The target was the CdiI C-terminal domain-containing protein from Gammaproteobacteria, a name associated with immunity proteins that protect bacteria from the toxins of contact-dependent growth inhibition. The sequence used may be one domain of it.

Target sequence: MYKFNLTENGMGSIQIDDFKEFFESDLSYWSKEMYEAHWLKASEEVEAGNSVSFITSITEPDSSNFIRSWSCYSINGELIFQERILFLDDLESSFNLKEPHKNIESYESVSEDGDKISEWLTRA

The binder was a 66-residue minibinder built from helices, and its first version was the current lead when the rounds began.

Starting binder sequence: MKVLKEGRELLKAVKKIGSLSKETIKRFVKKMEEEYKAYVAKHPEEAEALAKEFAKFLEEAEEILQ

Backbone model:
């Protein structure tokens, strides 16, 4: 089981089973309600079997170099969560603002340098 | 160099909340170094000033990673 929460002052959290981590959501571009609507839609896509990006902090994409997200990969009946700093220049196409959950990098379990990427698993 | 300023602000938020894993910080630092080197190659007149700012970014990241 997983859950995202956000307070009025931009203090956010993700919980994945017994694991909990905090983050700060920038409220200058997206409101609290916009983050929550995005997380709801992204969760619907996860239930449909799709891998998504849960964006946790975003500023105007045309003037931003990177955003923060928790990527969720749906693989073999499991959900694999990885915290990402998504550089917008690394996307194959421009940032998709209409479907923000689609701004996701390919799954990797090991970095270019051979280090295991930190990840958390739960059942789909 | 806007991305370097954004990176230092992210590190300040991480120090306040303690939210990013060390592996994520290491990958972020590597990506920032690539961006810095590419930018300085295109703007050599800014190299000295940016070297100082990038050195501060590295110090701030190391404080988190130690």
């Amino acid at each position: 089981m997983y859950k995202f929460n956000l307070t009025e002052n931009g203090m956010g959290s993700i919980q994945i089973d017994d694991f909990k981590e905090f983050f700060e959501s920038d409220l200058s571009y997206w409101s609290k309600e916009m983050y929550e609507a995005h997380w709801l839609k992204a969760s619907e896509e996860v239930e449909a079997g799709n891998s998504v990006s849960f964006i946790t902090s975003i500023t105007e994409p045309d003037s931003s170099n990177f955003i923060r997200s928790w990527s969720c990969y749906s693989i073999n009946g499991e959900l694999i969560f990885q915290e990402r700093i998504l550089f917008l220049d690394d996307l194959e196409s421009s940032f998709n603002l209409k479907e923000p959950h689609k701004n996701i990098e390919s799954y990797e379990s090991v970095s270019e340098d051979g280090d295991k990427i930190s990840e958390w698993l739960t059942r789909a | 160099m806007k991305v370097l300023k954004e990176g230092r602000e992210l590190l300040k938020a991480v120090k306040k909340i303690g939210s990013l894993s060390k592996e994520t910080i290491k990958r972020f630092v590597k990506k920032m170094e690539e961006e810095y080197k590419a930018y300085v190659a295109k703007h050599p007149e800014e190299a000295e000033a940016l070297a100082k700012e990038f050195a501060k970014f590295l110090e701030e990241a190391e404080e988190i990673l130690q």

Every structure and every effect on binding described here was computed; none was measured in a laboratory. In the starting model, two binder helices and the loop between them lay across a target surface made largely of strands. Target residues Phe66, Ile85 and Phe87 gave this surface a greasy center, with Arg68 close by. Acidic residues surrounded it: Glu24 on one side, and Asp89, Asp90, Glu112 and Asp113 on the other. From helix 1 of the binder, Val3, Glu6 and Leu10 covered Asn65, Phe66 and their neighbors, while Lys16 paired with Glu24. From helix 2, Phe28 filled the greasy center, and Lys30 and Lys31 formed salt bridges with the acidic residues beyond it.

The first round put glutamine in place of Ala13 and alanine in place of Phe28. Ala13, on helix 1, only grazed the target's Glu24, whereas Phe28, on helix 2, rested on Phe66, Ile85 and Phe87. The paired mutation was predicted to compromise affinity for the target, so the starting design remained the current lead. Gln13 gained a hydrogen bond to Arg68, but Ala28 kept only a slight touch on Phe87. The likely reason was the loss of a large aromatic side chain from a greasy patch.

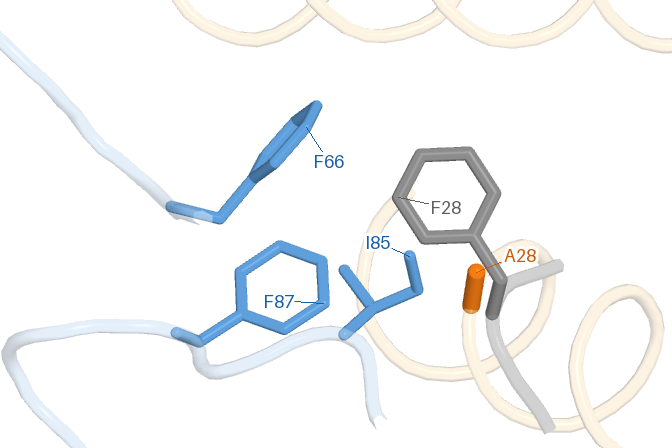
Alanine in place of Phe28, with the old side chain in gray, the new one in orange, and target residues Phe66, Ile85 and Phe87 in blue. Each close-up shows one of several predicted models, with close polar atoms joined by dashes; the description keeps to bonds found in a majority of the models.

The next round tested glutamine in place of Glu6 and tryptophan in place of Ile17, both on helix 1. Glu6 hydrogen-bonded to Asn65, including its backbone, and lay along Phe66; Ile17 sat against Met11, Phe22 and Glu24. If the binder took on both swaps, its engagement with the target would likely be impaired, and the current lead did not change. Gln6 kept only the bond to the Asn65 backbone. Trp17 hydrogen-bonded to Glu24 but lost Phe22, and salt bridges from Lys16 and Lys30 to Glu24 and Glu112 disappeared. Tryptophan's bulk may have disturbed its surroundings, though the two swaps could not be separated.

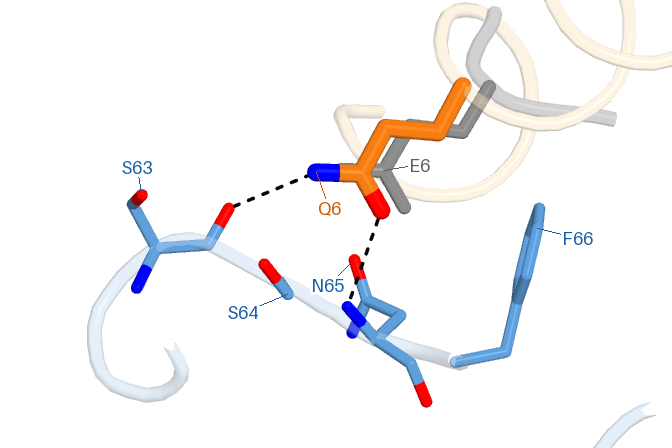
Glutamine in place of Glu6, shown with target residues Ser63, Ser64, Asn65 and Phe66.

Proline then came in place of Ile17, near the end of helix 1, and histidine in place of Leu20, in the loop. Ile17 held the contacts just described, and Leu20 rested on Arg68 and Glu83. With both swaps, the modelled complex seemed more loosely bound, and the lead stayed as it was. The binder shifted on the target, neither new residue kept a steady contact, and the Lys16 salt bridge and the Ser19 hydrogen bond to Arg68 were lost. Proline fits poorly within helices, which may explain part of the disturbance.

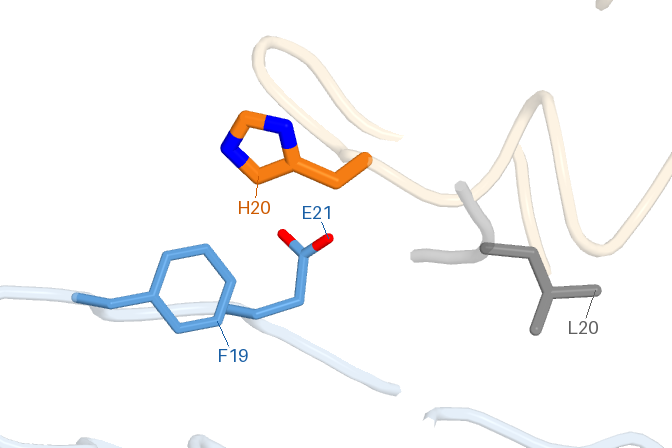
Histidine in place of Leu20, with the old binder laid onto the new pose and target residues Phe19 and Glu21 drawn.

Another round placed aspartate in place of Glu6 and glycine in place of Ala13. The glutamate held Asn65 and Phe66 as before, and the alanine did little more than graze Glu24. The double mutation was predicted to spare affinity for the target, leaving it about level with the current lead, which was not replaced. Asp6 still hydrogen-bonded to Asn65 and touched Phe66, though it lost the bond to the Asn65 backbone. Gly13 made the same faint contact as alanine. Aspartate's retained negative charge probably helped it stand in for glutamate.

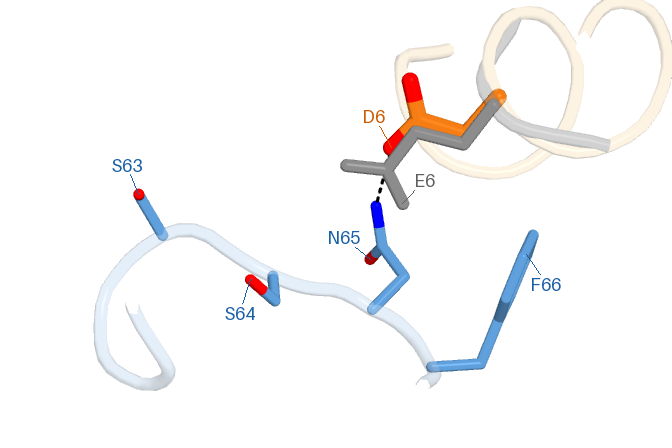
Aspartate in place of Glu6, with target residues Ser63, Ser64, Asn65 and Phe66.

The following round brought tyrosine in place of Val3 and methionine in place of Leu10. Val3 sat against Asn65 and Phe66 near the start of helix 1; farther along, Leu10 covered Phe66, Arg68 and Ile85. If the binder took on these swaps, its engagement with the target was expected to be impaired, and the lead was kept. Met10 held all three of its neighbors. Tyr3 gained a hydrogen bond to Asp89 but left Phe66, while hydrogen bonds made by Lys2 and Ser19 vanished. Tyrosine's larger, more polar side chain may have suited the spot less well.

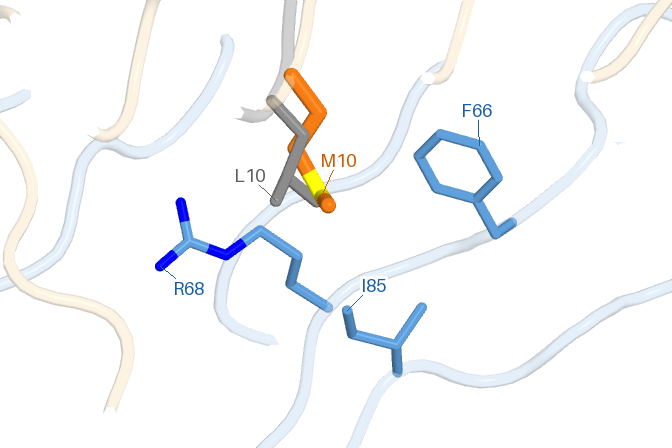
Methionine in place of Leu10, beside target residues Phe66, Arg68 and Ile85.

Isoleucine in place of Val3 was next paired with tyrosine in place of Ser21. Val3 had its usual contacts with Asn65 and Phe66, and Ser21, in the loop, just reached Glu83 and Ser118. With both swaps, the overall complex seemed just as tightly bound in the prediction, and the current lead was retained. The binder took up a different pose, in which Ile3 only skimmed Asn65, while Tyr21 lay against Ile85 and Phe87 and hydrogen-bonded to the Ile85 backbone. The tyrosine's new aromatic contacts may have offset the weaker ones at position 3.

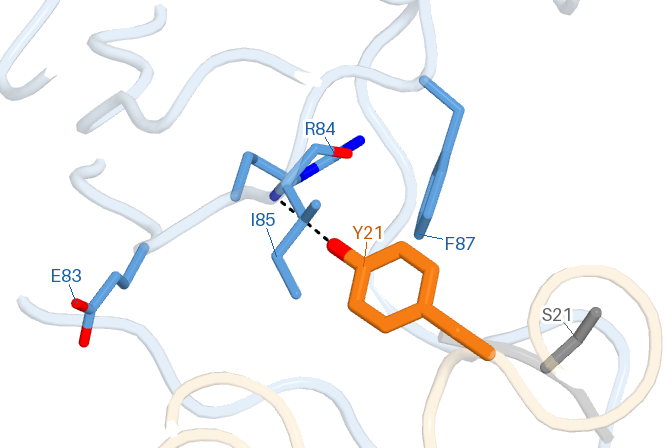
Tyrosine in place of Ser21, with the old binder laid onto the new pose and target residues Glu83, Arg84, Ile85 and Phe87 drawn.

The next pair was leucine in place of Val3 and glutamine in place of Ala13. Val3 covered Asn65 and Phe66, and Ala13 sat close to Glu24 without much contact. This double mutation was predicted to boost affinity for the target by a large margin, and the variant became the current lead. Leu3 touched the same two residues. Gln13 rested on Glu24 and hydrogen-bonded to Arg68, and the Leu20 backbone gained a hydrogen bond to Glu21. Leucine's extra bulk and glutamine's polar reach both fit the gain, but their shares were unknown. The same glutamine had not rescued the first round, which pointed suspicion there at the loss of Phe28.

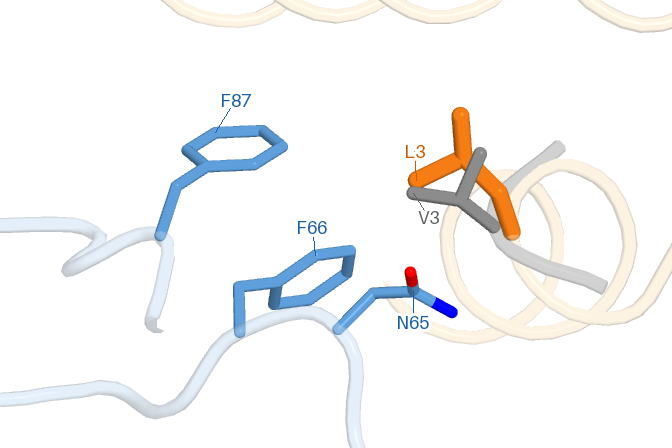
Leucine in place of Val3, with target residues Asn65, Phe66 and Phe87.

From this lead, glutamine was set in place of Lys16 and aspartate in place of Ser19. Lys16 formed a salt bridge with Glu24, and Ser19, in the loop, lightly met Glu21, Phe22 and Arg68. Were the binder to take on both swaps, its engagement with the target would likely be impaired, so the lead stood. Gln16 made no steady contact. Asp19 formed a salt bridge with Arg68 but also lay near the like-charged Glu83 and against Glu21. Losing a positive charge opposite Glu24 while adding a negative one among acidic residues plausibly accounted for the result.

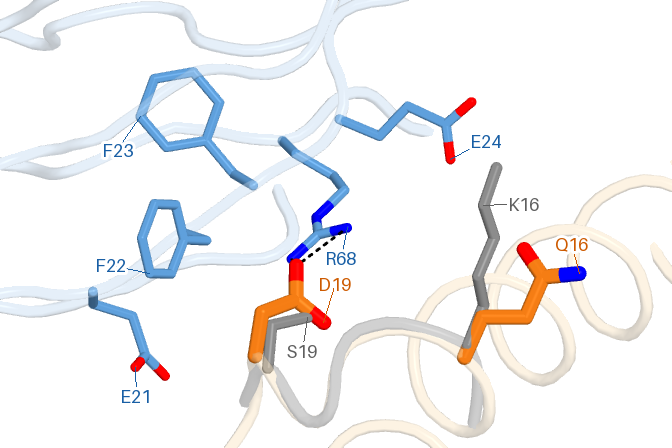
Aspartate in place of Ser19 and glutamine in place of Lys16, with target residues Glu21, Phe22, Phe23, Glu24 and Arg68.

Threonine in place of Leu3 then accompanied isoleucine in place of Lys31. Leu3 covered Asn65 and Phe66, while Lys31, on helix 2, lay along Phe87 and formed a salt bridge with Asp90. With these swaps, the modelled complex seemed far more loosely bound, and the current lead was unchanged. The pose differed: Thr3 lost steady contact, and Ile31 settled on Asn65, Phe66 and Phe87. Ile31 gained greasy contacts but could not replace the lysine's charge near Asp90, a probable cost alongside the loss of Leu3.

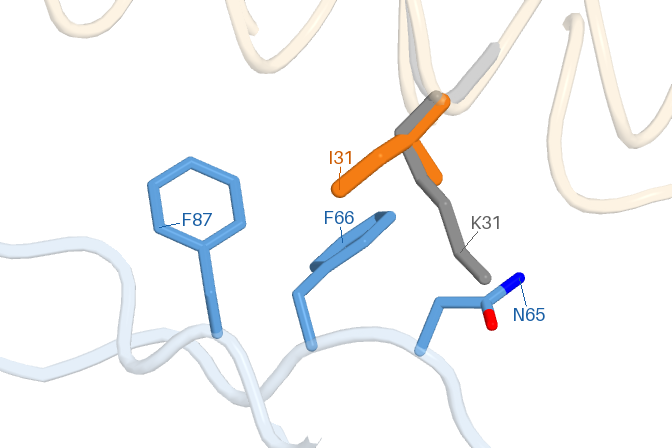
Isoleucine in place of Lys31, with the old binder laid onto the new pose and target residues Asn65, Phe66 and Phe87 drawn.

A round of close relatives followed: arginine in place of Lys16 and aspartate in place of Glu23. Lys16 paired with Glu24, and Glu23, at the start of helix 2, hydrogen-bonded to Ser118. The combined mutation was predicted to boost affinity for the target, and it was carried forward as the current lead. Arg16 preserved the salt bridge. Asp23 hydrogen-bonded to Ser118 and to its backbone, and also touched Ile117. The shorter acid seemed to suit this polar spot, though arginine may have contributed too.

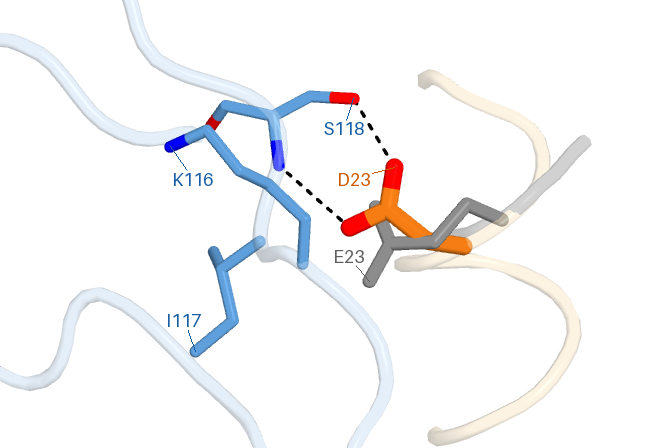
Aspartate in place of Glu23, near target residues Lys116, Ile117 and Ser118.

Valine in place of Leu3 was then combined with phenylalanine in place of Leu10. Leu3 rested on Asn65 and Phe66, and Leu10 on Phe66, Arg68 and Ile85. If the binder took on this pair, its engagement with the target would likely be severely impaired, and the lead was not replaced. Yet both new residues kept the old contacts, and Ser19 even gained some with Phe22. The contacts therefore did not explain the size of the loss.

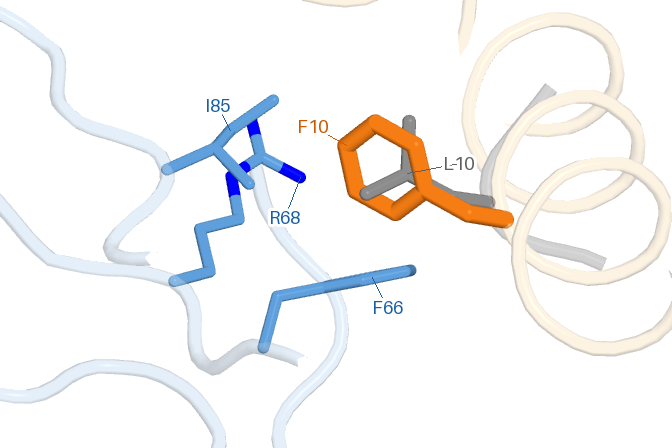
Phenylalanine in place of Leu10, with target residues Phe66, Arg68 and Ile85.

The next swaps were lysine in place of Glu6 and isoleucine in place of Gly7. Glu6 hydrogen-bonded to Asn65 and lay against Phe66, and its neighbor Gly7 came only lightly near Phe66. With both, the predicted complex seemed far more loosely bound, and the current lead was kept. The model could not place this variant reliably, so its new contacts could not be read. Lysine reversed the charge at position 6, a plausible source of trouble, but the isoleucine could not be excluded.

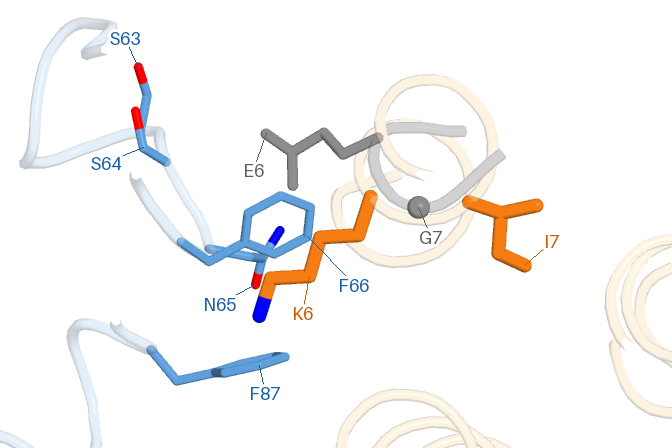
Lysine in place of Glu6 and isoleucine in place of Gly7, laid onto the earlier design's pose with target residues Ser63, Ser64, Asn65, Phe66 and Phe87.

Leucine in place of Arg16 and serine in place of Phe28 came next. Arg16 held its salt bridge with Glu24, and Phe28 covered Phe66, Ile85 and Phe87. The double mutation was predicted to compromise affinity for the target severely, and the lead remained. Leu16 had no steady contact, and Ser28 kept Ile85 and Phe87 but not Phe66. New contacts from Leu20, Thr24 and Lys26 did not make up the difference. An uncharged residue facing Glu24 and a small polar one on the greasy patch were both likely liabilities.

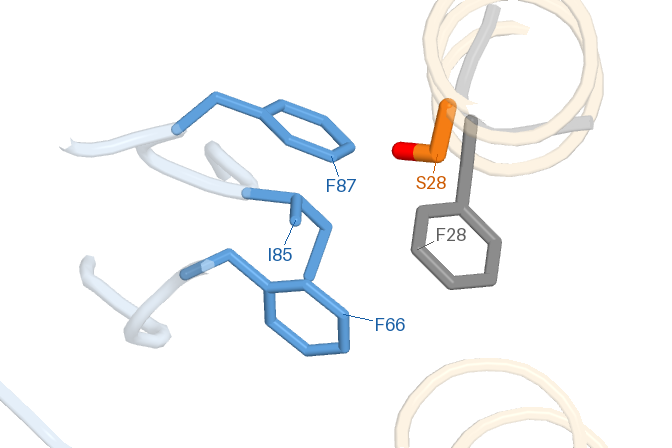
Serine in place of Phe28, with target residues Phe66, Ile85 and Phe87.

Asparagine in place of Ile17 was then tried with methionine in place of Leu20. Ile17 lay against Met11, Phe22 and Phe23; Leu20 touched Arg68 and Glu83, with its backbone hydrogen-bonded to Glu21. If the binder took on both swaps, its engagement with the target would likely be enhanced, and this variant became the current lead. Asn17 hydrogen-bonded to Glu24 while still touching Phe22. Met20 kept the backbone bond and reached Ile85, although Ser19 lost its bond to Arg68. A polar residue beside Glu24 and a greasy one near Ile85 both made chemical sense, but the pair was not separated.

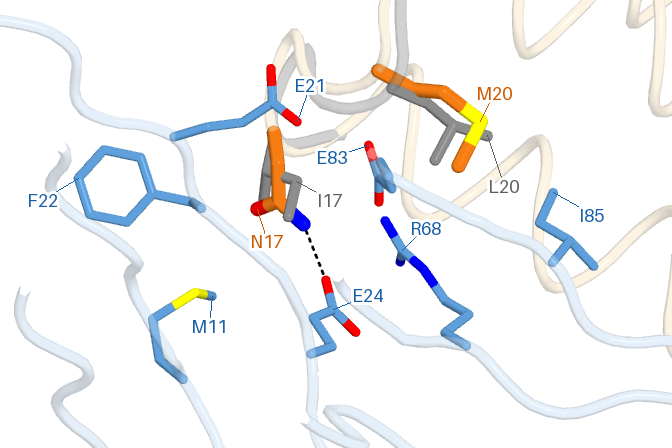
Methionine in place of Leu20 and asparagine in place of Ile17, among target residues Met11, Glu21, Phe22, Glu24, Arg68, Glu83 and Ile85.

Methionine in place of Gly7 was joined by valine in place of Phe28. Gly7 passed close to Phe66 with little contact, and Phe28 still filled the patch of Phe66, Ile85 and Phe87. With these swaps, the modelled complex seemed far more loosely bound, so the lead did not change. Met7 reached Phe66 and Phe87, but Val28 only grazed Ile85, and Glu6 lost part of its hold on Asn65. Valine was probably too small to replace the aromatic ring, though crowding from Met7 remained possible.

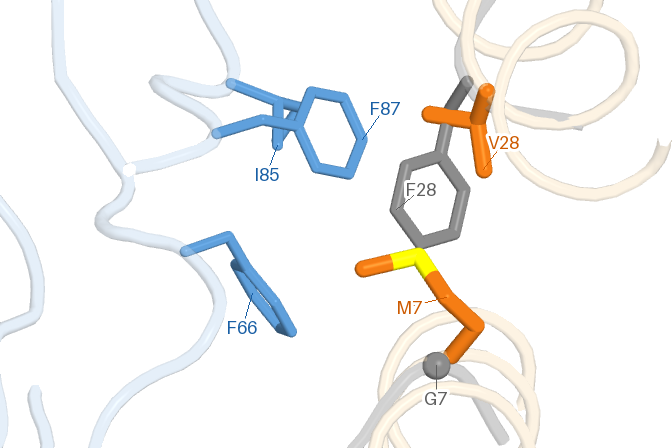
Valine in place of Phe28 and methionine in place of Gly7, with target residues Phe66, Ile85 and Phe87.

Leucine then stood in place of both Gln13 and Met32. Gln13 rested on Glu24 and hydrogen-bonded to Arg68; Met32, on helix 2, lay against Phe87. This paired mutation was predicted to compromise affinity for the target, and the current lead was retained. Leu13 still touched Glu24 but could not hydrogen-bond to Arg68 through its side chain, and Leu32 had no steady contact. Losing that polar link was a likely contributor, together with the lost cover over Phe87.

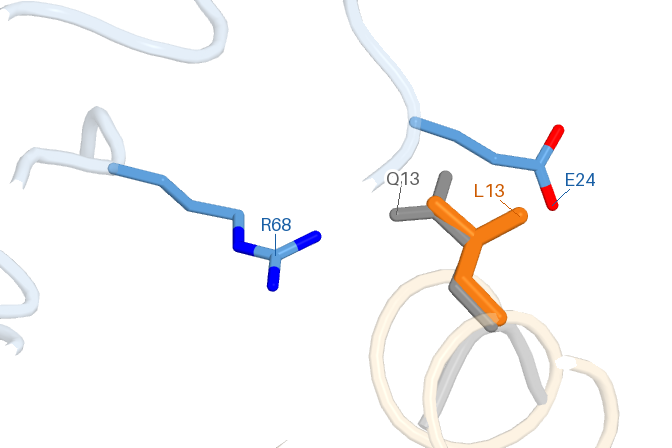
Leucine in place of Gln13, beside target residues Glu24 and Arg68.

Asparagine was also placed at two positions at once, in place of Gln13 and of Arg16. Gln13 bridged Glu24 and Arg68, and Arg16 formed its salt bridge with Glu24. If the binder took on both swaps, its engagement with the target would likely be impaired, and the lead was not replaced. Asn13 kept Glu24 but lost Arg68, and Asn16 made no steady contact. The missing positive charge opposite Glu24 was a reasonable explanation, with asparagine's shorter reach at position 13 another.

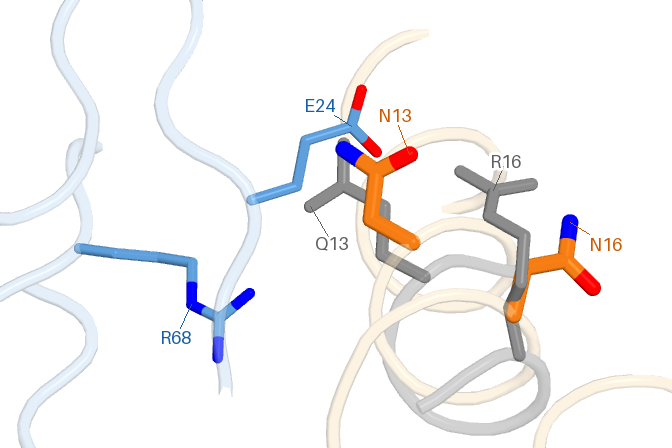
Asparagine in place of Gln13 and Arg16, with target residues Glu24 and Arg68.

The overall best was thus the variant carrying Leu3, Gln13, Arg16, Asn17, Met20 and Asp23, predicted to bind far better than the starting design.

Final binder sequence: MKLLKEGRELLKQVKRNGSMSKDTIKRFVKKMEEEYKAYVAKHPEEAEALAKEFAKFLEEAEEILQ

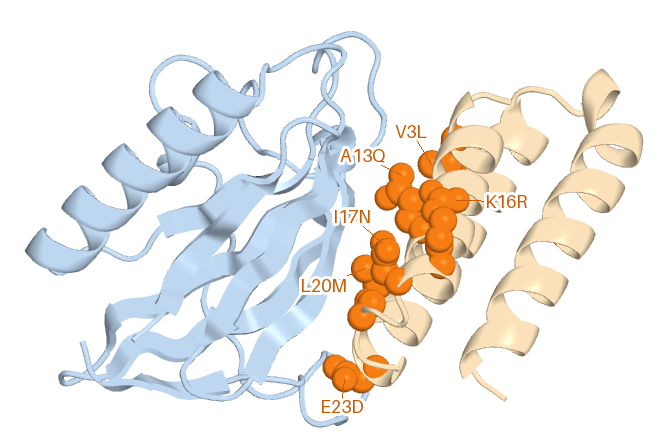
The whole final complex, with the target in pale blue, the binder in pale orange, and the side chains that differ from the start as orange spheres.

Because every round changed two residues, the lessons are what the predictions favor, not isolated effects. The clearest concerned binder position 28: the greasy patch of Phe66, Ile85 and Phe87 wants a large aromatic side chain, and alanine, serine and valine all appeared in weaker variants. Position 3 favors leucine against Asn65 and Phe66; threonine and tyrosine fared poorly in their pairs, while isoleucine roughly held level with the original valine. Leucine also remains the choice at position 10, since methionine and phenylalanine kept its contacts but came in losing pairs.

Around that center, charge matters. Position 16 wants a positive side chain facing Glu24; lysine and arginine both supplied it, and every neutral replacement belonged to a weaker variant. Lys31 probably serves a similar role near Asp90. Position 6 favors an acid that can hold Asn65, with aspartate a tolerable stand-in, glutamine weaker and lysine best avoided. Glutamine suits position 13, where it can reach both Glu24 and Arg68, and asparagine at 17, methionine at 20 and aspartate at 23 all came in with gains. The predictions advise against shrinking Phe28, removing the positive charge at 16, adding negative charge at 19, or putting proline at 17. Bulk at Gly7 also looks risky, though its partners may bear the blame.